# Side-chain replacements in a nanobody against TusB

The starting design is a 122-residue nanobody (VHH) modelled against protein TusB from Enterobacterales, where it lies across a patch of strands, helices and connecting loops. Every structure and every effect on binding described here is computed, not measured.

Target sequence: MLHTLMTSPFRCDLSAILRLLAAGDDVLLLQDGVIAALDGSAPLEALLKAPINLYVLKEDLEARGLLAQISPRATVVGYTDFIQLAVRNPQQMAW

Starting nanobody: EVQLVESGGGLVQPGGSLRLSCAASGFIFRVHSMSWVRQAPGKGLEWVADINADGSTAYYVDSVKGRFTISRDNAKKSLYLQMNSLRAEDTAVYYCARLGNGGAGAERIEHRGQGTLVTVSS

A model of the two together, with the target as the first chain:
Amino acid sequence: MLHTLMTSPFRCDLSAILRLLAAGDDVLLLQDGVIAALDGSAPLEALLKAPINLYVLKEDLEARGLLAQISPRATVVGYTDFIQLAVRNPQQMAW
Amino acid sequence: EVQLVESGGGLVQPGGSLRLSCAASGFIFRVHSMSWVRQAPGKGLEWVADINADGSTAYYVDSVKGRFTISRDNAKKSLYLQMNSLRAEDTAVYYCARLGNGGAGAERIEHRGQGTLVTVSS
Repeated sequence: MLHTLMTSPFRCDLSAILRLLAAGDDVLLLQDGVIAALDGSAPLEALLKAPINLYVLKEDLEARGLLAQISPRATVVGYTDFIQLAVRNPQQMAW
Repeated sequence: EVQLVESGGGLVQPGGSLRLSCAASGFIFRVHSMSWVRQAPGKGLEWVADINADGSTAYYVDSVKGRFTISRDNAKKSLYLQMNSLRAEDTAVYYCARLGNGGAGAERIEHRGQGTLVTVSS
């Protein structure tokens, strides 16, 4: 399943997201959701406890000046990769 | 339809070298961290080495540091393990594995190939 997080993890119910994560799920951080990939952040550590794939959109990081601050544990991807993730996941959930 | 096909195993004397290859298909190779894991006869899976998606960072189990090098070629969708100074305890089936970012240990292994046998014996 593909989960897209578009809001700040500090402005949403992160524990609801965490309860729905299953092993092998893809989590893509978009818009203000890219804040969850900040190195050393509590939202990042919570996400990475689940056996999931964590991606963050480069374009949204650049728009916010955050690219240099992203944890190496999150995979930075472009729009082409986002489209391929969406195509490969028939079930999707937006947050 | 994820496929990982390992090759390059064989019989080698102690102190020798082998280069393992893994051909990947059916997924976006360049956005996944990859790993080599091994299983000695009668043992569980042992993690050997990880490499991040763009190949810039690699990690090794202490027993292989300085002897093994993990690498990848994202254009060829291939993962490699150069094994030097081989020892009898390196004898195992070696598996190429696709990793998730989260979880710990074996939970990170999302897919693995069928493996290639490396035998180190005099």

Residues are numbered sequentially along each chain. In the nanobody's CDR1 loop, the Gly26 backbone hydrogen-bonds to target Arg88, and Ile28 rests against target Gln84 and Arg88. Binder Arg30 forms a salt bridge with target Asp81, while Val31 meets target Tyr55, Val77 and Asp81.

In CDR3, the backbones of Asn101 and Gly102 hydrogen-bond to that of target Ile52, and Gly103 pairs likewise with target Leu48 and Ala50. Asn101 also lies against target Asn53 and Leu54 and hydrogen-bonds to target Leu54, Arg73 and Thr75. Binder Glu110 hydrogen-bonds to target Asn53.

Each round alters the reference, meaning the best nanobody so far.

## Round 1: Val31Leu and Ala53Tyr

What follows from enlarging side chains in both CDR1 and CDR2?

Prediction: Val31Leu with Ala53Tyr is predicted to boost binding. Leu31 keeps valine's contacts with target Tyr55 and Asp81 and trades target Val77 for Leu85. Ala53 only grazed target Thr75, whereas the tyrosine ring lies against it. Both larger residues may fill space at the interface, though neither can be credited separately. This variant becomes the reference.

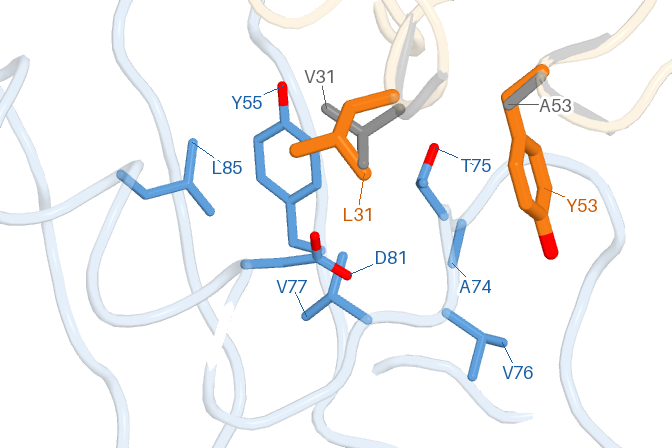
Val31Leu and Ala53Tyr near target Tyr55, Thr75, Asp81 and Leu85, with old side chains gray, new ones orange and target residues blue. Dashes in these pictures mark polar contacts in a single prediction; the text follows the consensus of the predictions, so the two can differ.

## Round 2: Leu31Ala

How does a lone methyl group fare at position 31?

Prediction: Leu31Ala is expected to give a much weaker binder. Leucine touched target Tyr55, Asp81 and Leu85, and with alanine the nanobody has no reliable placement. Alanine is probably too short to cover a patch that valine and leucine both reach. Leu31 stays.

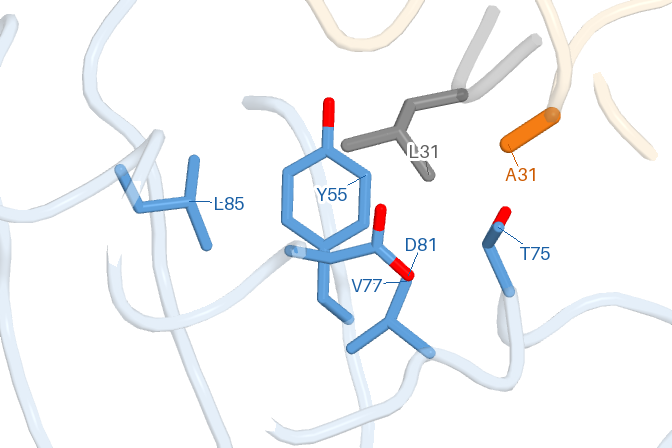
Leu31Ala beside target Tyr55, Asp81 and Leu85.

## Round 3: Thr57Arg

What does a long, positively charged side chain do at this CDR2 position?

Prediction: Thr57Arg is predicted to be advantageous. Threonine had no lasting contact, while arginine lies against Pro72 in a target loop, presumably thanks to its longer reach. Elsewhere, binder His32 gains a hydrogen bond to target Arg88, and Leu31 loses contact with target Tyr55. Arg57 is carried forward.

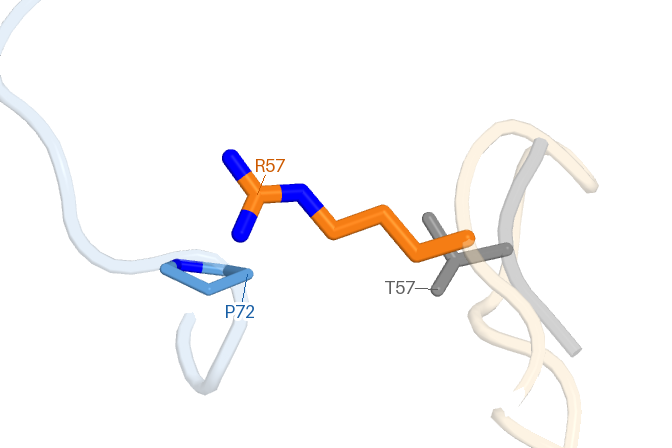
Thr57Arg beside target Pro72.

## Round 4: His32Ser and Gly102Arg

What happens when a CDR1 residue shrinks and a CDR3 residue grows?

Prediction: His32Ser with Gly102Arg makes a far poorer predicted binder. In the reference, His32 bonds to target Arg88 and the Gly102 backbone to target Ile52. The variant cannot be positioned with confidence. Serine may be too short, or arginine may distort the loop, but their effects cannot be separated. Neither is kept.

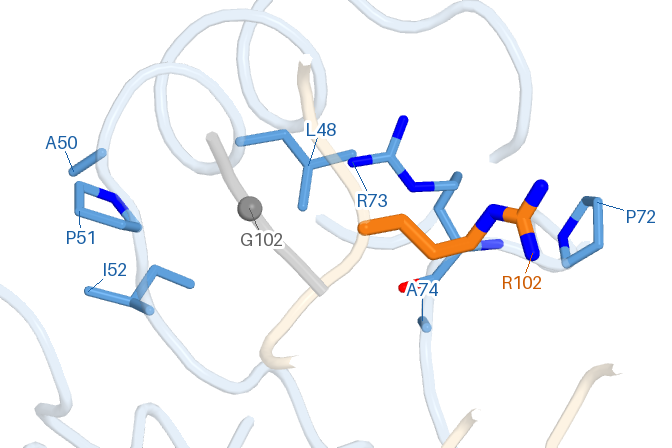
Gly102Arg laid onto the reference pose, near target Leu48, Ile52 and Arg73.

## Round 5: Ala104Tyr

How does CDR3 respond to an aromatic ring at position 104?

Prediction: Ala104Tyr is predicted to diminish binding. Alanine made no consistent contact, and tyrosine merely brushes target Leu48 and Arg73. Leu31 regains target Tyr55 and the Asn101 backbone bonds to target Asn53, but hydrogen bonds from His32 to target Arg88 and from Gly103 to target Ala50 disappear. The ring seems to unsettle the interface for little return, and Ala104 remains.

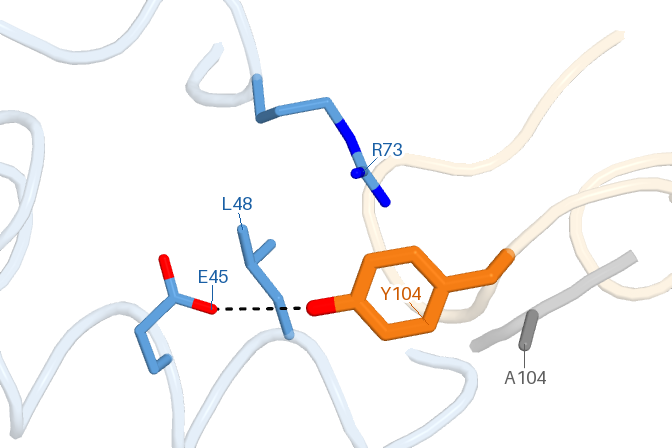
Ala104Tyr near target Glu45, Leu48 and Arg73.

## Round 6: Gly103Ile

What is the effect of a branched hydrophobic residue at position 103?

Prediction: Gly103Ile is predicted to be severely damaging. Glycine paired with the backbone of target Leu48 and Ala50, at the end of a helix, and no convincing complex emerges with isoleucine. That close approach probably depends on glycine's small size or its freedom to adopt unusual backbone angles. The reference stands.

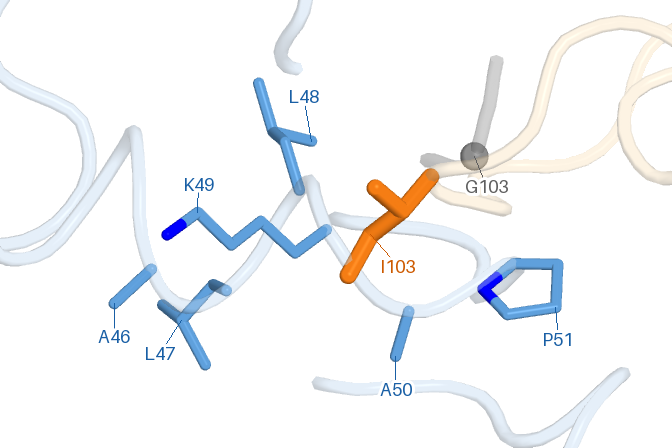
Gly103Ile laid onto the reference pose, near target Leu48, Lys49 and Ala50.

## Round 7: Leu31Tyr and Gly103Arg

How do tyrosine in CDR1 and arginine in CDR3 fare together?

Prediction: Leu31Tyr with Gly103Arg is expected to yield a far weaker binder. Leu31 rested on target Asp81 and Gly103 bonded to target Leu48 and Ala50, but the variant's placement is uncertain. Given round 6, losing the glycine could be enough, so the effect of Tyr31 is unknown. Both replacements are dropped.

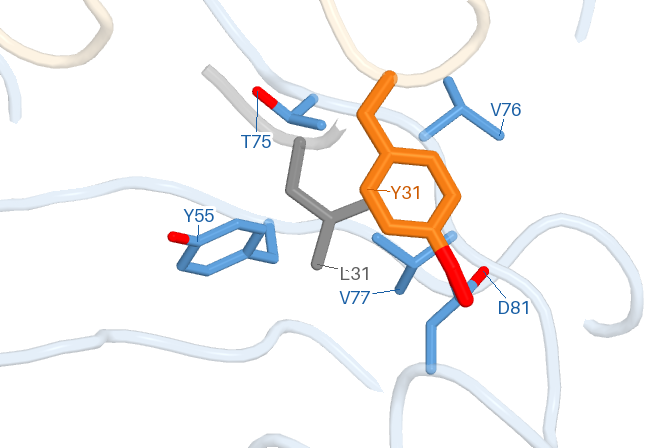
Leu31Tyr near target Tyr55, Val77 and Asp81.

## Round 8: Asn101Ser and Arg108Pro

What comes of placing serine and proline in CDR3?

Prediction: Asn101Ser with Arg108Pro is predicted to diminish binding sharply. Asn101 hydrogen-bonded to target Ile52, Leu54, Arg73 and Thr75, while Arg108 sat near the like charge of target Arg73. Although that possible repulsion is removed, no dependable pose results. Proline may restrict the loop's shape, or serine may loosen its hold, and this pair alone cannot show which. The reference is unchanged.

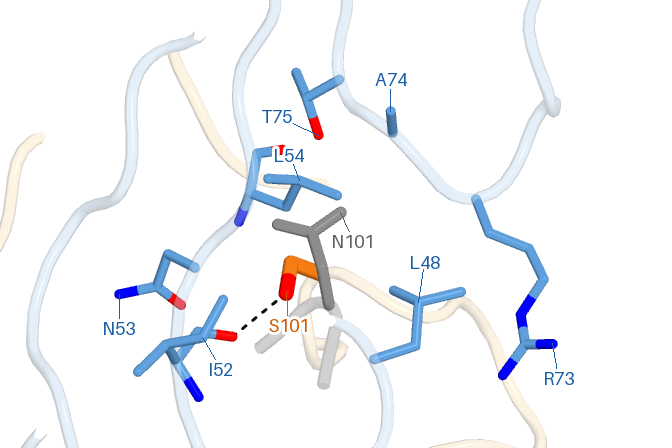
Asn101Ser among target Ile52, Leu54, Arg73 and Thr75.

## Round 9: Ile28Arg

What happens when position 28 goes from hydrophobic to charged?

Prediction: Ile28Arg gives a much poorer predicted binder. Isoleucine leaned on Gln84 in a target helix, and the arginine variant finds no clear binding position. A plausible cause is lost nonpolar packing, along with positive charge brought near target Arg88. Ile28 is retained.

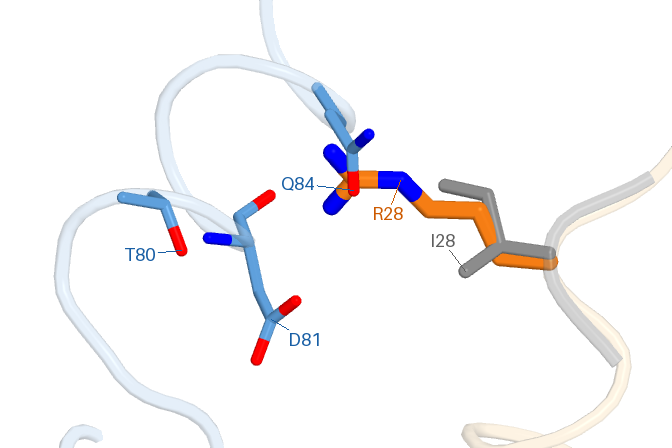
Ile28Arg laid onto the reference pose, beside target Thr80, Asp81 and Gln84.

## Round 10: Arg30Tyr and Gly103Asp

What follows from removing a positive charge in CDR1 and adding a negative one in CDR3?

Prediction: Arg30Tyr with Gly103Asp is predicted to be highly damaging. The modelled complex is too uncertain to show new contacts. Tyrosine cannot reproduce the salt bridge to target Asp81, and aspartate may disturb the backbone pairing with target Leu48 and Ala50. Either could be responsible, and neither is adopted.

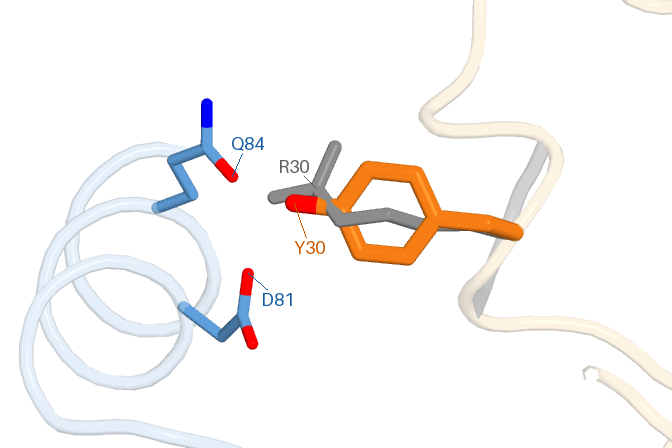
Arg30Tyr laid onto the reference pose, beside target Asp81 and Gln84.

## Round 11: Asn101Trp

How does tryptophan fare at position 101?

Prediction: Asn101Trp is expected to make a much weaker binder. Asparagine nestled against target Asn53, Leu54 and Arg73, its amide bonding to the target backbone and Thr75. With tryptophan, no trustworthy arrangement is found. The indole is probably too bulky for this space and cannot copy the amide's bonding. Asn101 stays.

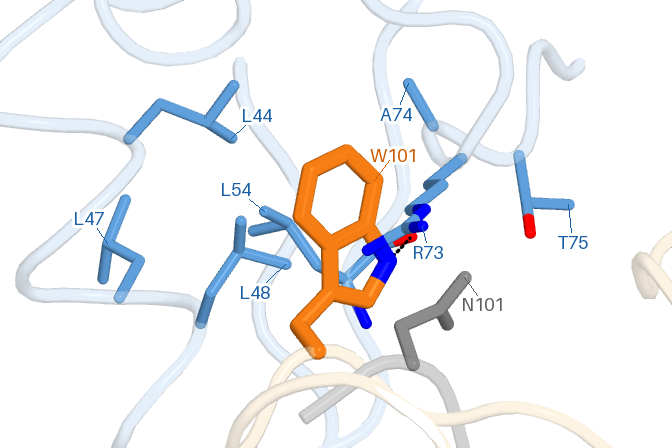
Asn101Trp among target Leu47, Leu48, Leu54 and Arg73.

## Round 12: His32Lys

What changes when a flexible amine replaces the ring at position 32?

Prediction: His32Lys is a poorer predicted binder. Lysine hydrogen-bonds to target Asn53 in place of Arg88, while Ile28 picks up target Arg88 and Leu31 picks up target Tyr55. These gains apparently do not repay the lost histidine bond, and lysine's charge may be unwelcome near the target arginine. His32 remains.

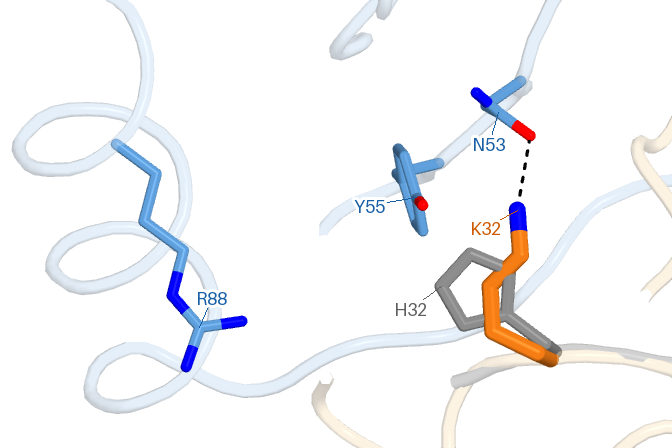
His32Lys near target Asn53, Tyr55 and Arg88.

## Round 13: Gly100Leu

What does a hydrophobic side chain do in place of this CDR3 glycine?

Prediction: Gly100Leu is predicted to boost binding. Glycine only skimmed target Ile52 and Asn53, whereas leucine settles against target Pro51 and Ile52. Covering these nonpolar loop residues seems to outweigh the loss of the hydrogen bond between binder Glu110 and target Asn53. Leu100 joins the reference.

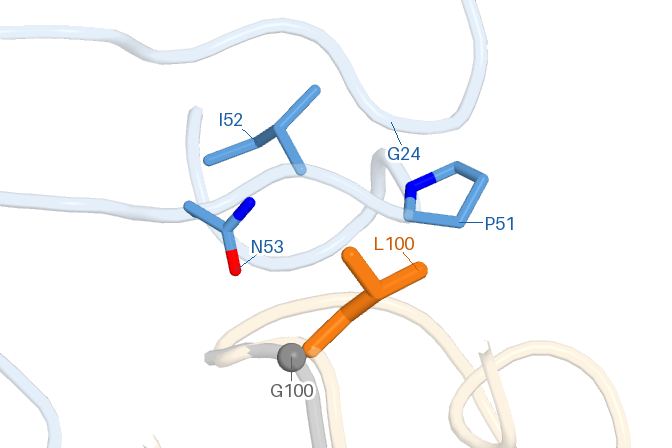
Gly100Leu beside target Pro51, Ile52 and Asn53.

## Round 14: Arg57Phe

How does an aromatic ring compare with arginine at position 57?

Prediction: Arg57Phe is predicted to be tolerated, leaving binding about the same. Both side chains rest on target Pro72, which suggests that reaching the proline matters more than carrying a charge. The reference keeps Arg57.

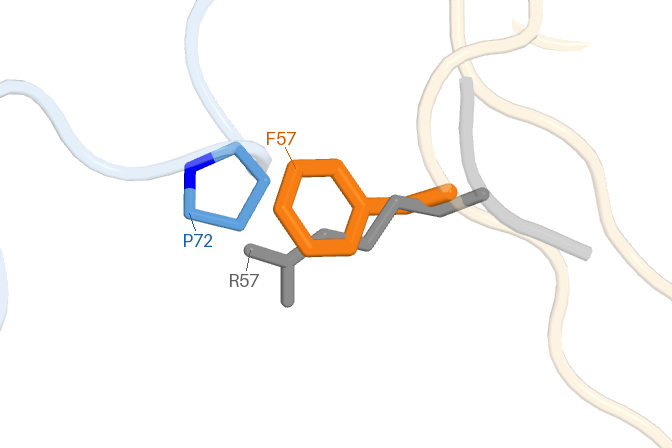
Arg57Phe beside target Pro72.

## Round 15: Asn101Ser

What does serine at position 101 do as a single replacement?

Prediction: Asn101Ser gives a comparable predicted binder. Serine lacks the hydrogen bond to target Thr75 but preserves those to the backbone of target Ile52, Leu54 and Arg73, and its own backbone gains one to that arginine. A small polar residue appears sufficient. This casts suspicion on Arg108Pro in round 8, although the reference then lacked Leu100. Asn101 is retained.

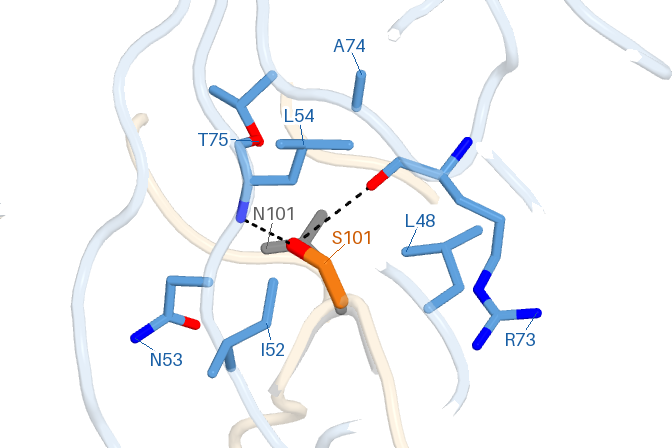
Asn101Ser among target Ile52, Asn53, Leu54, Arg73 and Thr75.

## Round 16: His32Ala and Asn101Phe

What results from removing a ring in CDR1 and adding one in CDR3?

Prediction: His32Ala with Asn101Phe is expected to produce a weaker binder. Ala32 loses the bond to target Arg88 and finds no stable partner. Phe101 keeps the backbone pairing with target Ile52 and reaches target Leu44, Leu47 and Leu48, but gives up asparagine's side-chain hydrogen bonds. Ile28 also gains target Arg88, and Leu31 gains target Thr75. The added packing seems not to offset the lost bonds, though the cost cannot be assigned to either replacement. Neither is kept.

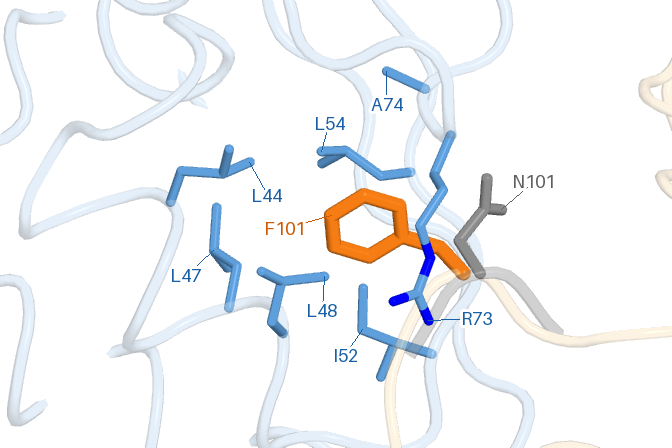
Asn101Phe among target Leu44, Leu47, Leu48 and Leu54.

## Round 17: His32Thr

How does a short hydroxyl-bearing residue fare at position 32?

Prediction: His32Thr is predicted to be damaging. Threonine makes no persistent contact, probably because it cannot reach target Arg88 as histidine does. Ile28 gains target Arg88 and Leu31 gains target Val77, while Tyr53 stops resting against target Val76. The reference keeps His32.

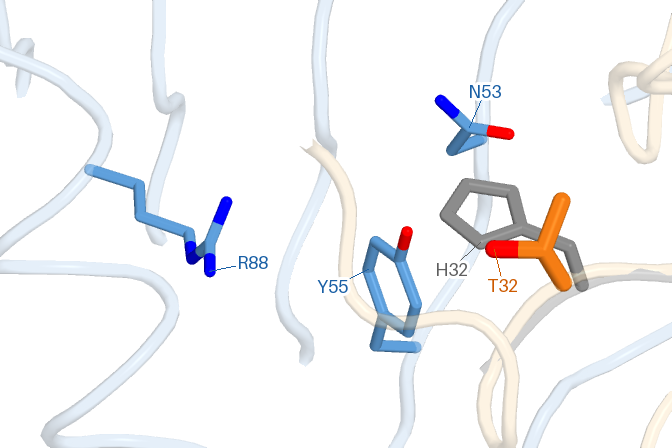
His32Thr near target Asn53, Tyr55 and Arg88.

## Val31Leu, Ala53Tyr, Thr57Arg and Gly100Leu together

The best design in the series is the reference from round 13. It is a far better predicted binder than the starting nanobody, and its interface is modelled with confidence.

Final nanobody: EVQLVESGGGLVQPGGSLRLSCAASGFIFRLHSMSWVRQAPGKGLEWVADINYDGSRAYYVDSVKGRFTISRDNAKKSLYLQMNSLRAEDTAVYYCARLLNGGAGAERIEHRGQGTLVTVSS

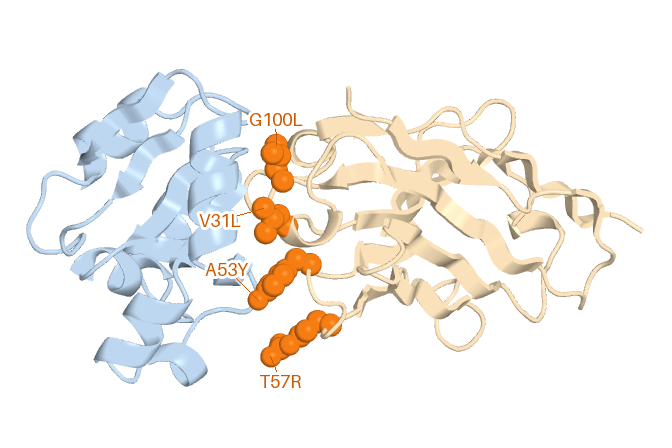
The whole final complex, with TusB pale blue, the nanobody pale orange and the side chains that differ from the start as orange spheres.

## What TusB wants from a binder

The predictions favor a CDR3 whose backbone at positions 101 to 103 pairs with target Leu48, Ala50 and Ile52. Position 101 suits a small polar residue, asparagine or serine, and leucine at 100 covers target Pro51 and Ile52. Glycine is favored at 103 and is the safer choice at 102, which was only changed in a pair.

Along the target helix bearing Asp81, Gln84 and Arg88, the predictions favor aliphatic bulk at binder positions 28 and 31 and a hydrogen-bonding histidine at 32. Binder Arg30 supplies a salt bridge, though its separate worth is untested. In CDR2, long or aromatic side chains suit the surface: tyrosine at 53 against target Thr75 and Val76, and arginine or phenylalanine at 57 against target Pro72.

The predictions argue against arginine at binder position 28, alanine at 31, replacing the histidine at 32, and bulky residues at 101, 103 or 104. Added size is expected to help where it reaches nearby target surface while leaving the backbone pairing of CDR3 intact.